The target is a cupin from Halobacteria.

Target sequence: MTLDAGEAVAAHDHPEREIVLYLIEGAIELTLDDEEYDLTAGDIVRFDGRREVSPRAIEPSVALILLAERSSD

Starting antibody Fv, with its heavy chain (HC) and light chain (LC) each numbered sequentially: VH: EVQLLESGGGLVQPGGSLRLSCAASGFTFSGYSMSWVRQAPGKGLEWVSAIGNRGRRIYYADSVKGRFTISRDNSKNTLYLQMNSLRAEDTAVYYCVKSGEGDGDDGYKALASWGRGTTVTVSS VL: QSVLTQPPSVSEAPGQRVTIACSGSSSIDDDTDVSWYQQLPGKAPTLLIYYNDERASGVSDRFSGSKSGTSASLAISGLQSEDEADYYCAARDKSTRAWVFGGGTKVTVL

This is the structural model for those sequences.
């Protein structure tokens, strides 16, 4: 995922997935439901895909996003 | 252990004001959204208001919009509810509620941890 | 206006199974996350079930949740006297972001 400064992805979810976001470059404000987090390069976040996620780039950003199946437990 | 301790309830006349506080401990308060939920005597639960972890995302039940103000002070681990223009129908036990269980990455869309409540009575 | 409807009461003998319906044709759909709360007499509510069917930490596996269509259900198997309580469903309205509770169901163990 690449985002230009000020670019945001609208709030969405990934039901039945577990999400890992690794911020490779830049800075992102990550919104999960009603909660906001500041990420900088090197940060890794893991969250339940049933949460509504909306990243917004503070500066040009590159992130790796992994979507894993939640098939057990 | 998550602990939520409400205070500031009491007896007040219609049209009066009260400020509720909720002292939070046992988790990283600034990481979680919070709610107020109330329960009138002999009645069910009614959600009142919610506030995001940074105090920017704020929501109210229609019944309290314009009269109640939710706020938080993350440096004091405290949630507030300012209640103005109180009416008899605002009489209830008011609960402080944390989103998600415990402390960690698992912020759930659920009203996970509840305080013991503080009682507000609006009576002439 | 979002509404979640529950039966006002249910009763069963010890050891039996009860189910509590939570209906909301305008409040519950495929994207809705339903949670369930237990309120013992004189106590604050506690979370039982979130995300439709996930048990909160420390909740007995006698409690289970499900959702289908515009209805959700809480089941209590192996009913015990300590299960006598009021039970509430809740969901979040997508348009207003407000939480909505059902009216509550009183469970009586006969």
């Amino acid at each position: 995922m690449t985002l230009d400064a000020g670019e945001a992805v609208a709030a969405h979810d990934h039901p039945e997935r577990e999400i890992v976001l690794y911020l490779i470059e830049g800075a992102i404000e990550l919104t999960l439901d009603d909660e906001e987090y500041d990420l900088t390069a090197g940060d890794i976040v893991r969250f339940d895909g049933r949460r509504e996620v909306s990243p917004r780039a503070i500066e040009p950003s590159v992130a790796l996003i992994l979507l894993a199946e939640r098939s057990s437990d | 252990e998550v602990q939520l301790l409400e205070s500031g309830g009491g007896l007040v006349q219609p049209g009066g004001s009260l400020r509720l506080s909720c002292a939070a401990s046992g988790f990283t308060f600034s990481g979680y959204s919070m709610s107020w939920v109330r329960q009138a005597p002999g009645k069910g639960l009614e959600w009142v208001s919610a506030i995001g972890n940074r105090g920017r995302r704020i929501y109210y039940a229609d019944s309290v919009k314009g009269r109640f103000t939710i706020s938080r002070d993350n440096s004091k681990n405290t949630l507030y509810l300012q209640m103005n223009s109180l009416r008899a129908e605002d009489t209830a036990v008011y609960y402080c509620v944390k989103s998600g269980e415990g402390d960690g990455d698992d912020g759930y869309k659920a009203l996970a941890s509840w305080g013991r409540g503080t009682t507000v009575t609006v009576s002439s | 206006q979002s509404v979640l409807t529950q039966p006002p009461s249910v009763s069963e003998a010890p050891g039996q199974r009860v189910t509590i319906a939570c209906s909301g044709s305008s409040s519950i759909d495929d994207d809705t996350d339903v949670s369930w709360y237990q309120q013992l007499p004189g106590k604050a509510p506690t979370l039982l079930i979130y995300y439709n069917d996930e048990r909160a930490s420390g909740v007995s596996d006698r409690f289970s949740g499900s959702k289908s269509g515009t209805s959700a259900s809480l089941a209590i198997s192996g009913l015990q006297s300590e299960d006598e309580a009021d039970y509430y469903c809740a969901a979040r309205d997508k348009s207003t972001r407000a939480w909505v509770f059902g009216g509550g169901t009183k469970v009586t163990v006969l």

Every structure and every effect on binding described here is computed, not measured.

## Candidate 1: HC 33 and 52

HC Ser33Pro with HC Gly52Asn is predicted to bind more weakly than the starting design. The backbone of HC Ser33 hydrogen-bonds to target Glu35, while HC Gly52 only grazes target Asp34. The mutant cannot be placed reliably, so its contacts are unknown, but proline has no amide hydrogen and may forfeit that backbone bond.

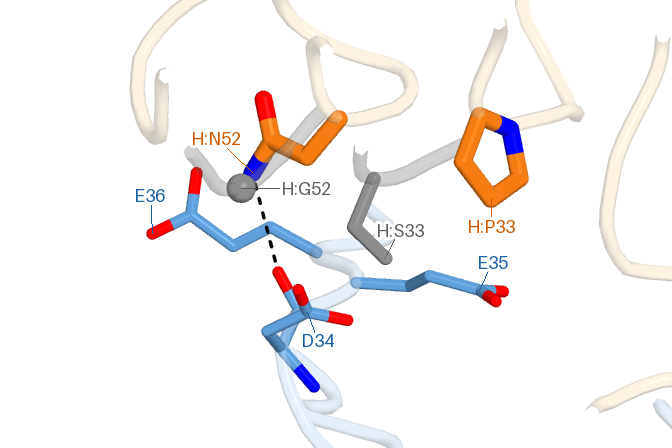
HC Ser33Pro and Gly52Asn beside target Asp34, Glu35 and Glu36, with old side chains gray, new ones orange and target residues blue. Dashes in these pictures mark polar contacts in a single prediction; only those that persist from model to model count as bonds in the text.

## Candidate 2: HC 57 and LC 33

HC Arg57Lys with LC Asp33Tyr is predicted to bind more tightly, and both mutations are carried forward. HC Lys57 still rests against target Asp34 but lacks the arginine's salt bridge to target Glu36. LC Tyr33 lies against target Arg50, which the aspartate hardly reached. Elsewhere, HC Lys109 gains a salt bridge to target Asp33 and contact with target Arg51. An aromatic ring suits arginine's flat guanidinium group, a plausible source of the gain, though neither mutation is tested alone.

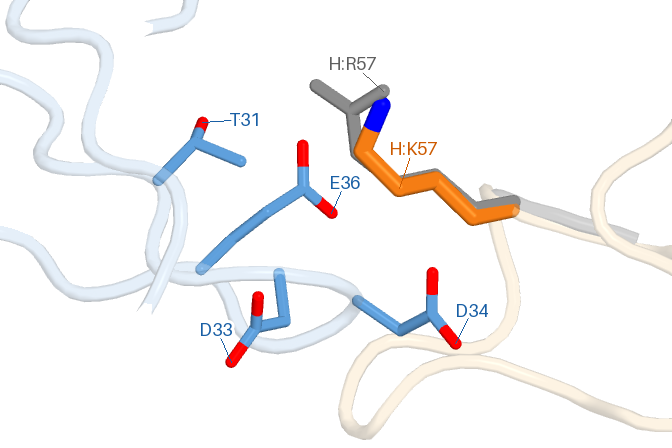
HC Arg57Lys with target Thr31, Asp33, Asp34 and Glu36.

## Candidate 3: HC 59 and LC 92

With HC Tyr59Phe and LC Arg92Met, the antibody is predicted to bind more weakly than the best design so far. HC Phe59 sits more firmly against target Asp34 than the tyrosine did, but LC Met92 gives up the salt bridge to that aspartate, and HC Lys109 comes away from target Arg51. Losing a positive charge beside this acidic loop probably outweighs the added packing.

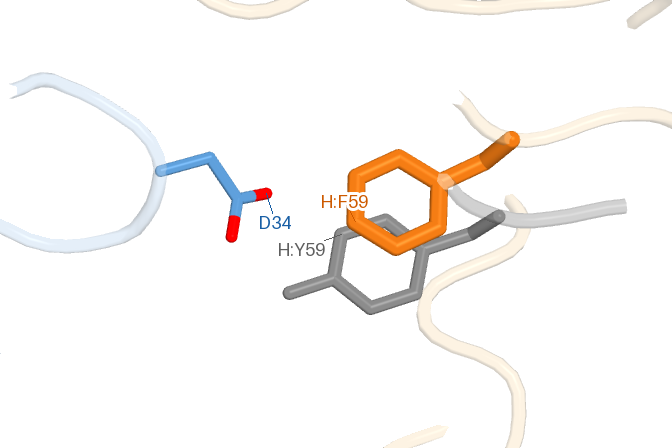
HC Tyr59Phe next to target Asp34.

## Candidate 4: LC 94

LC Lys94Arg leaves predicted binding about the same and is not kept. The lysine just brushes target Glu52, and the arginine finds no lasting partner. HC Lys109 loses its salt bridge to target Asp33 and its packing against target Arg51, apparently at little cost.

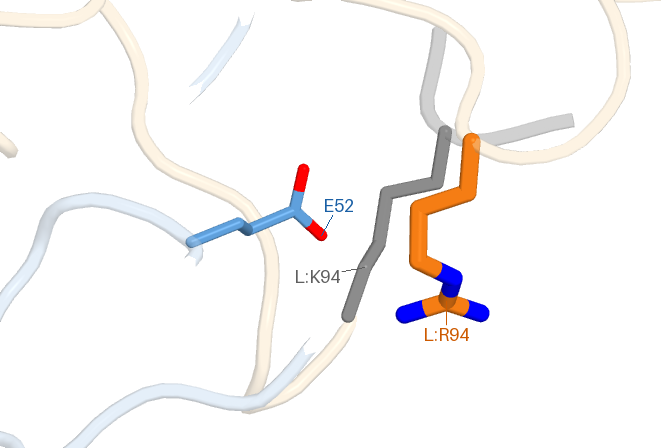
LC Lys94Arg near target Glu52.

## Candidate 5: HC 53 and LC 33

The combination of HC Asn53Lys and LC Tyr33Gln is predicted to bind far more weakly. HC Asn53 lies against target Glu35 and hydrogen-bonds to the backbone of target Glu36, while LC Tyr33 leans on target Arg50. With both replaced, no dependable model of the complex emerges, and either mutation could be responsible.

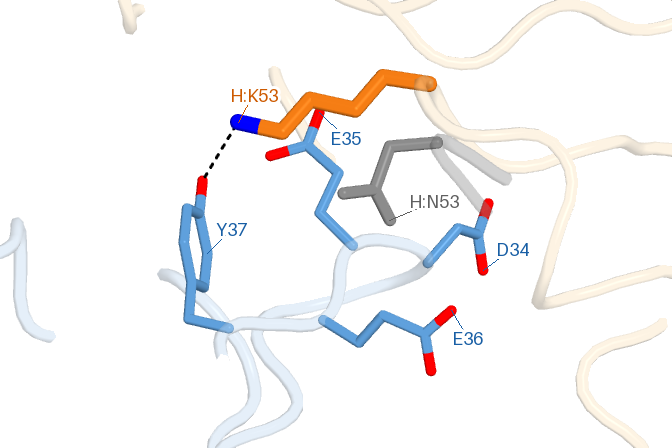
HC Asn53Lys beside the target stretch from Asp34 to Tyr37.

## Candidate 6: HC 105

HC Asp105Pro is predicted to bind about as tightly as the best design so far, so the aspartate stays. Its salt bridge to target Arg51 gives way to a backbone hydrogen bond, and the proline ring settles against target Leu32, Tyr37 and Val45. The backbone of HC Gly104 also gains hydrogen bonds to target Tyr37 and Arg51. CDR-H3 can therefore reach a hydrophobic patch, though these new contacts seem only to repay the lost ion pair.

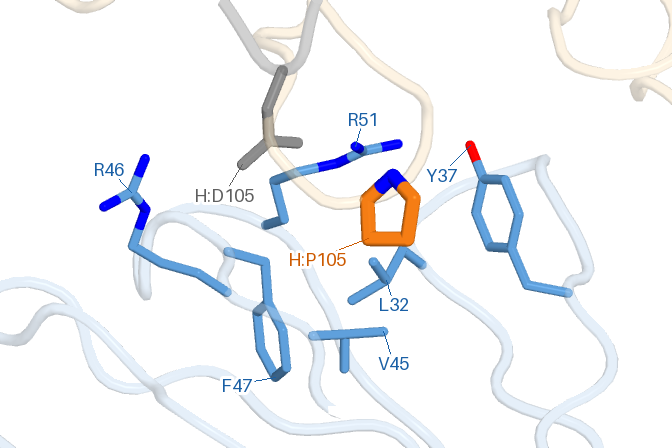
HC Asp105Pro among target Leu32, Tyr37, Val45 and Arg51, with the old binder superimposed on the new pose.

## Candidate 7: HC 108 and LC 33

Pairing HC Tyr108Phe with LC Tyr33Arg gives a candidate predicted to bind much more weakly. Beforehand, HC Tyr108 contacts target Arg51 and LC Tyr33 contacts target Arg50; afterward, the antibody's placement is uncertain. An arginine facing target Arg50 could be repelled, but the missing hydroxyl at HC 108 may also matter.

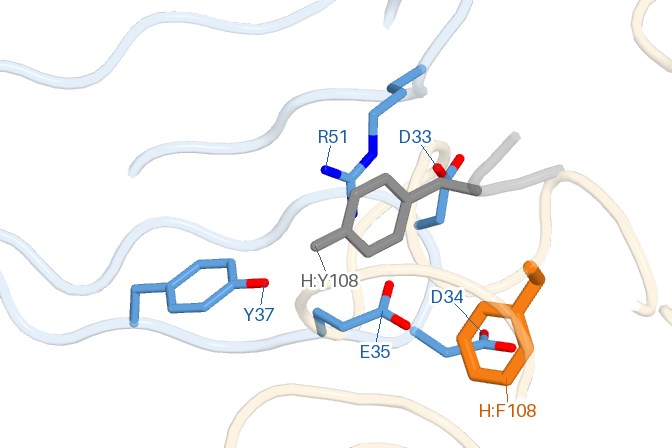
HC Tyr108Phe near target Glu35, Tyr37 and Arg51, with the variant superimposed on the earlier design's pose.

## Candidate 8: HC 52 and 54

HC Gly52Tyr with HC Arg54Gly is predicted to bind far more weakly. HC Arg54 runs along target Glu36, hydrogen-bonds to its backbone and forms a salt bridge with target Asp38. Glycine removes that whole side chain, and a tyrosine at HC 52 may crowd the interface. Without a trustworthy structure for the mutant, both explanations remain tentative.

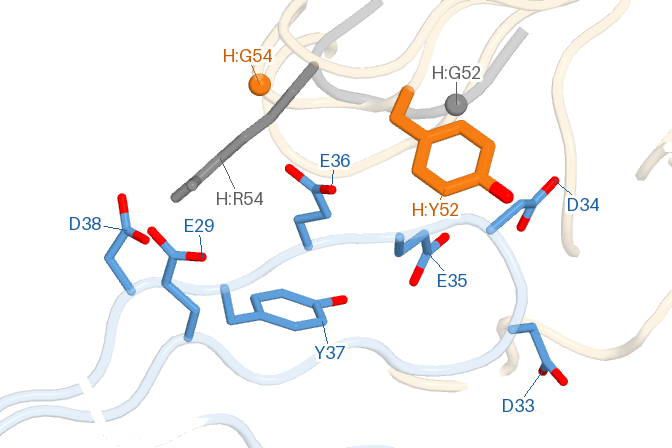
HC Gly52Tyr and Arg54Gly with target Glu29, Asp34, Glu36 and Asp38.

## Candidate 9: HC 52 and LC 94

Together, HC Gly52Asn and LC Lys94Phe make little difference to predicted binding, and neither is kept. Where glycine scarcely met the target, HC Asn52 packs against target Asp34 and hydrogen-bonds to its backbone and to target Glu36. LC Phe94, like the lysine, only skims target Glu52. HC Tyr59 gains packing against target Asp34, but HC Ser99 loses its hydrogen bond to target Glu35 and HC Lys109 its contact with target Arg51, so the changes may cancel. Tolerance of the asparagine here points toward the proline as the trouble in candidate 1.

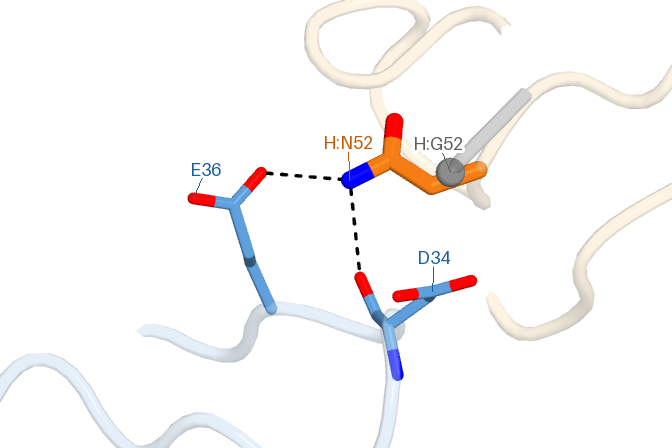
HC Gly52Asn with target Asp34 and Glu36.

## Candidate 10: HC 53

On its own, HC Asn53Arg is predicted to make the antibody bind far more weakly. The arginine preserves the asparagine's contacts with target Glu35 and Glu36, and adds a backbone hydrogen bond to Glu35 and packing against target Tyr37. HC Ser99 loses its bond to target Glu35, but that also happens in candidate 9 without a net penalty. The contacts do not explain so large a drop.

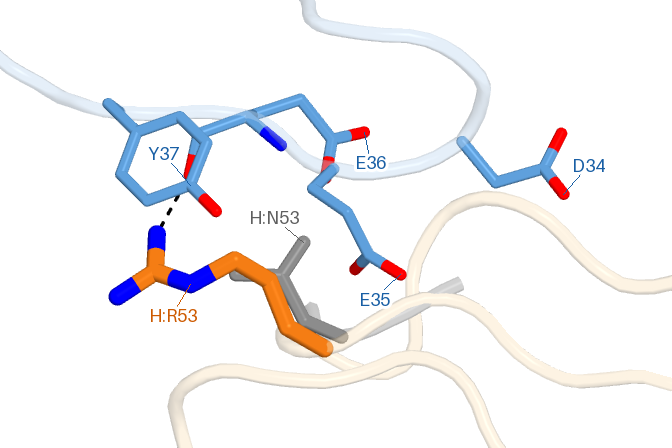
HC Asn53Arg alongside target Glu35, Glu36 and Tyr37.

## Candidate 11: HC 53 and 59

A candidate carrying HC Asn53Pro and HC Tyr59Asp is predicted to bind much more weakly, and its position on the target is unresolved. Proline removes the side chain that bonds to the backbone of target Glu36 and may distort CDR-H2. The aspartate brings negative charge near target Asp34, so both mutations are suspect.

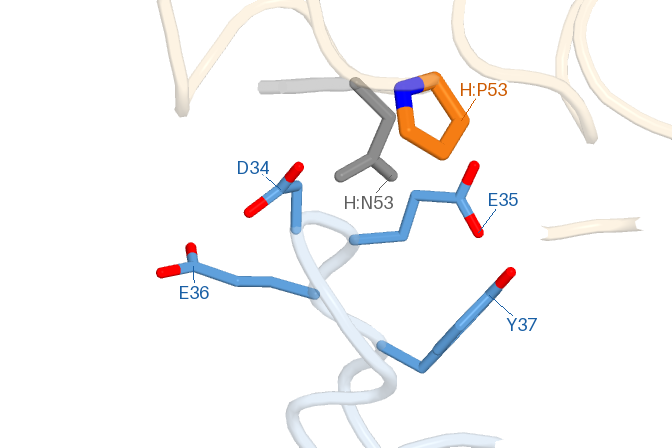
HC Asn53Pro beside target Asp34, Glu35, Glu36 and Tyr37.

## Candidate 12: HC 31 and 33

HC Gly31Leu with HC Ser33Asn is predicted to bind far more weakly. The backbone of HC Gly31 hydrogen-bonds to target Tyr37, and HC Ser33 holds target Glu35 through both backbone and side chain. The mutant yields no reliable complex. Larger residues may keep CDR-H1 from approaching the target strand closely enough to make these bonds.

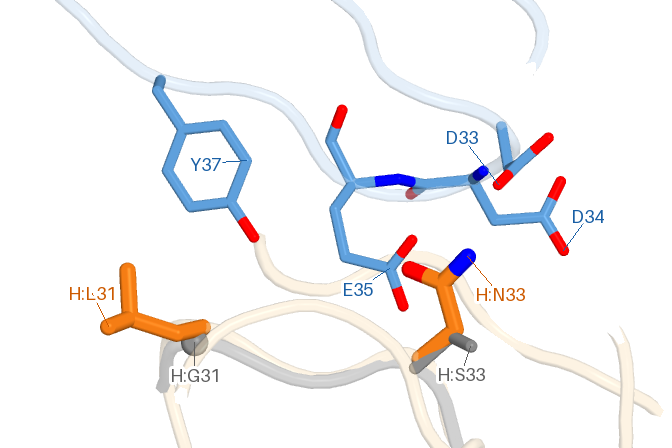
HC Gly31Leu and Ser33Asn near target Glu35 and Tyr37, with the variant superimposed on the earlier design's pose.

## Candidate 13: HC 105 and LC 98

With HC Asp105Ile and LC Ala98Arg, the antibody is predicted to bind more tightly, and this becomes the best design so far. HC Ile105 trades the salt bridge to target Arg51 for a backbone hydrogen bond and covers target Leu32, Tyr37, Val45 and Phe47. Around it, HC Gly104 bonds through its backbone to target Arg51 and HC Asp106 forms a salt bridge with target Arg46. HC Ser33 gains packing against target Glu35, while HC Lys109 loses its bridge to target Asp33.

Neither residue at LC 98 makes a persistent contact, so the isoleucine is the likelier contributor, although the pair is not separated. It reaches target Phe47, which the proline of candidate 6 does not, and may fill the patch better.

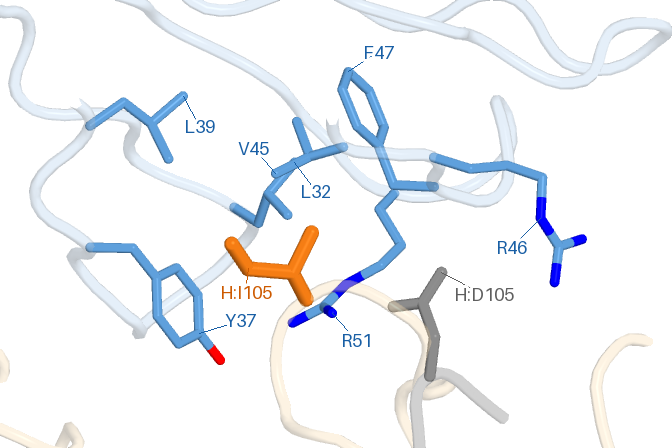
HC Asp105Ile among target Leu32, Tyr37, Val45 and Phe47, with the old binder superimposed on the new pose.

## Candidate 14: HC 104 and 105

HC Gly104Arg with HC Ile105Gly is predicted to bind more weakly. Neither new residue holds on to the target, so the hydrophobic packing and the backbone bonds to target Arg51 disappear. Salt bridges from HC Asp106 to target Arg46 and from HC Lys109 to target Glu35 go too. New packing by HC Tyr108 against target Glu35 and Arg51 seems too little to compensate.

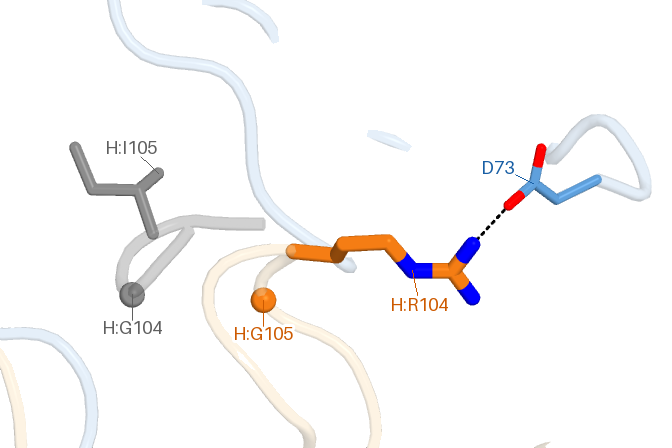
HC Gly104Arg and Ile105Gly with target Asp73, the old binder superimposed on the new pose.

## Candidate 15: HC 32

The HC Tyr32Trp candidate is predicted to bind more tightly, and the mutation is kept. The tyrosine makes only glancing contact with target Glu35, whereas the tryptophan lies against both Glu35 and target Arg51. HC Lys57 also gains contact with target Glu36, while HC Ser33 loses its packing against Glu35. The broader indole ring probably spans a gap that tyrosine cannot.

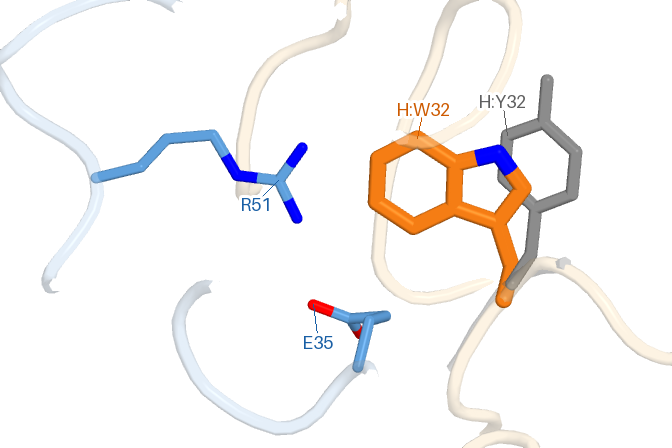
HC Tyr32Trp with target Glu35 and Arg51.

## Candidate 16: HC 105

HC Ile105Arg is predicted to bind far more weakly than the best design so far. The arginine still touches target Tyr37 and Val45, but loses target Leu32 and Phe47 and the backbone bond to target Arg51. The salt bridge from HC Asp106 to target Arg46 also breaks. A positive charge is presumably ill suited to a hydrophobic patch flanked by arginines.

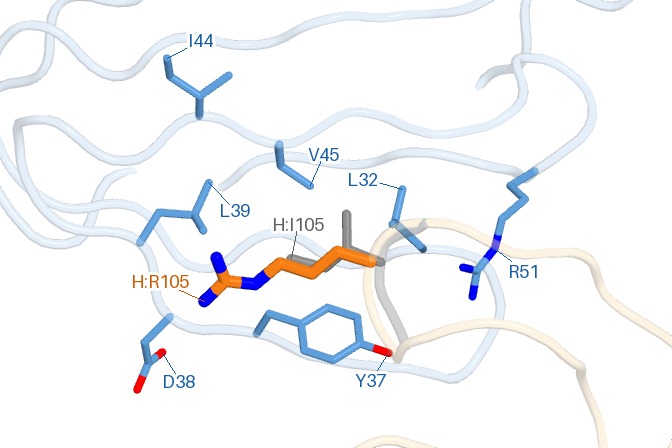
HC Ile105Arg near target Leu32, Tyr37, Val45 and Arg51.

## Candidate 17: HC 53

With HC Asn53His, the antibody is predicted to bind much more weakly. Histidine retains the asparagine's contacts and adds packing against target Glu36, while HC Lys57 gains a salt bridge to Glu36 and LC Tyr33 a hydrogen bond to target Asp13. However, HC Gly31 loses its bond to target Tyr37, HC Arg54 its packing there, and HC Trp32 its contact with target Arg51. The ring may displace its neighbors; together with the arginine result, this suggests little room for anything larger than asparagine.

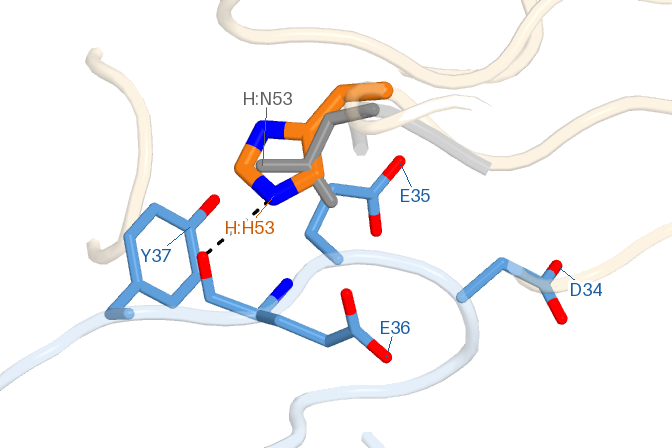
HC Asn53His beside target Asp34, Glu35, Glu36 and Tyr37.

## What the predictions favor

The best design overall is candidate 15, which carries HC Tyr32Trp, Arg57Lys and Asp105Ile with LC Asp33Tyr and Ala98Arg. It is predicted to bind far more tightly than the starting design, and its interface is modelled with confidence.

Final sequence: VH: EVQLLESGGGLVQPGGSLRLSCAASGFTFSGWSMSWVRQAPGKGLEWVSAIGNRGRKIYYADSVKGRFTISRDNSKNTLYLQMNSLRAEDTAVYYCVKSGEGDGIDGYKALASWGRGTTVTVSS VL: QSVLTQPPSVSEAPGQRVTIACSGSSSIDDDTYVSWYQQLPGKAPTLLIYYNDERASGVSDRFSGSKSGTSASLAISGLQSEDEADYYCAARDKSTRRWVFGGGTKVTVL

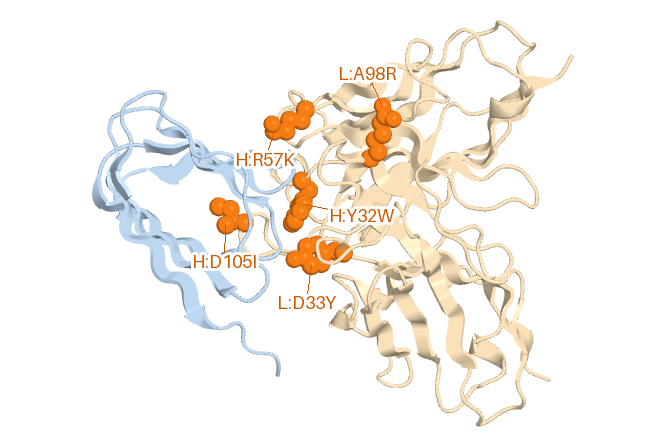
The final complex, with the target pale blue, the binder pale orange and side chains that differ from the start as orange spheres.

Along the target strand from Glu35 to Tyr37, the predictions favor small residues that hydrogen-bond at close range: HC Gly31, Ser33 and especially Asn53. Beside them, a large aromatic at HC 32 reaches both target Glu35 and Arg51. At HC 105, they favor a branched hydrophobic side chain for the patch formed by target Leu32, Tyr37, Val45 and Phe47, with the backbone of HC 104 and 105 bonding to target Arg51.

Complementary charges surround this core. HC Arg54 and Arg56 between them meet target Glu29, Glu36 and Asp38, HC Lys109 and LC Arg92 meet target Asp34, and LC Arg97 meets target Glu52. On the basic side, HC Asp106 pairs with target Arg46, and LC Tyr33, Tyr51 and Glu54 gather around target Arg50.

The predictions argue most directly against larger residues at HC 53, even positive ones beside this acidic strand, and against arginine at HC 105. Paired mutations also suggest avoiding bulk or proline in place of HC Gly31 and Ser33, and keeping HC Arg54, LC Arg92 and the ring at LC 33. Extra contacts at a mutated residue do not by themselves mean tighter predicted binding, so each mutation is best judged across the whole interface.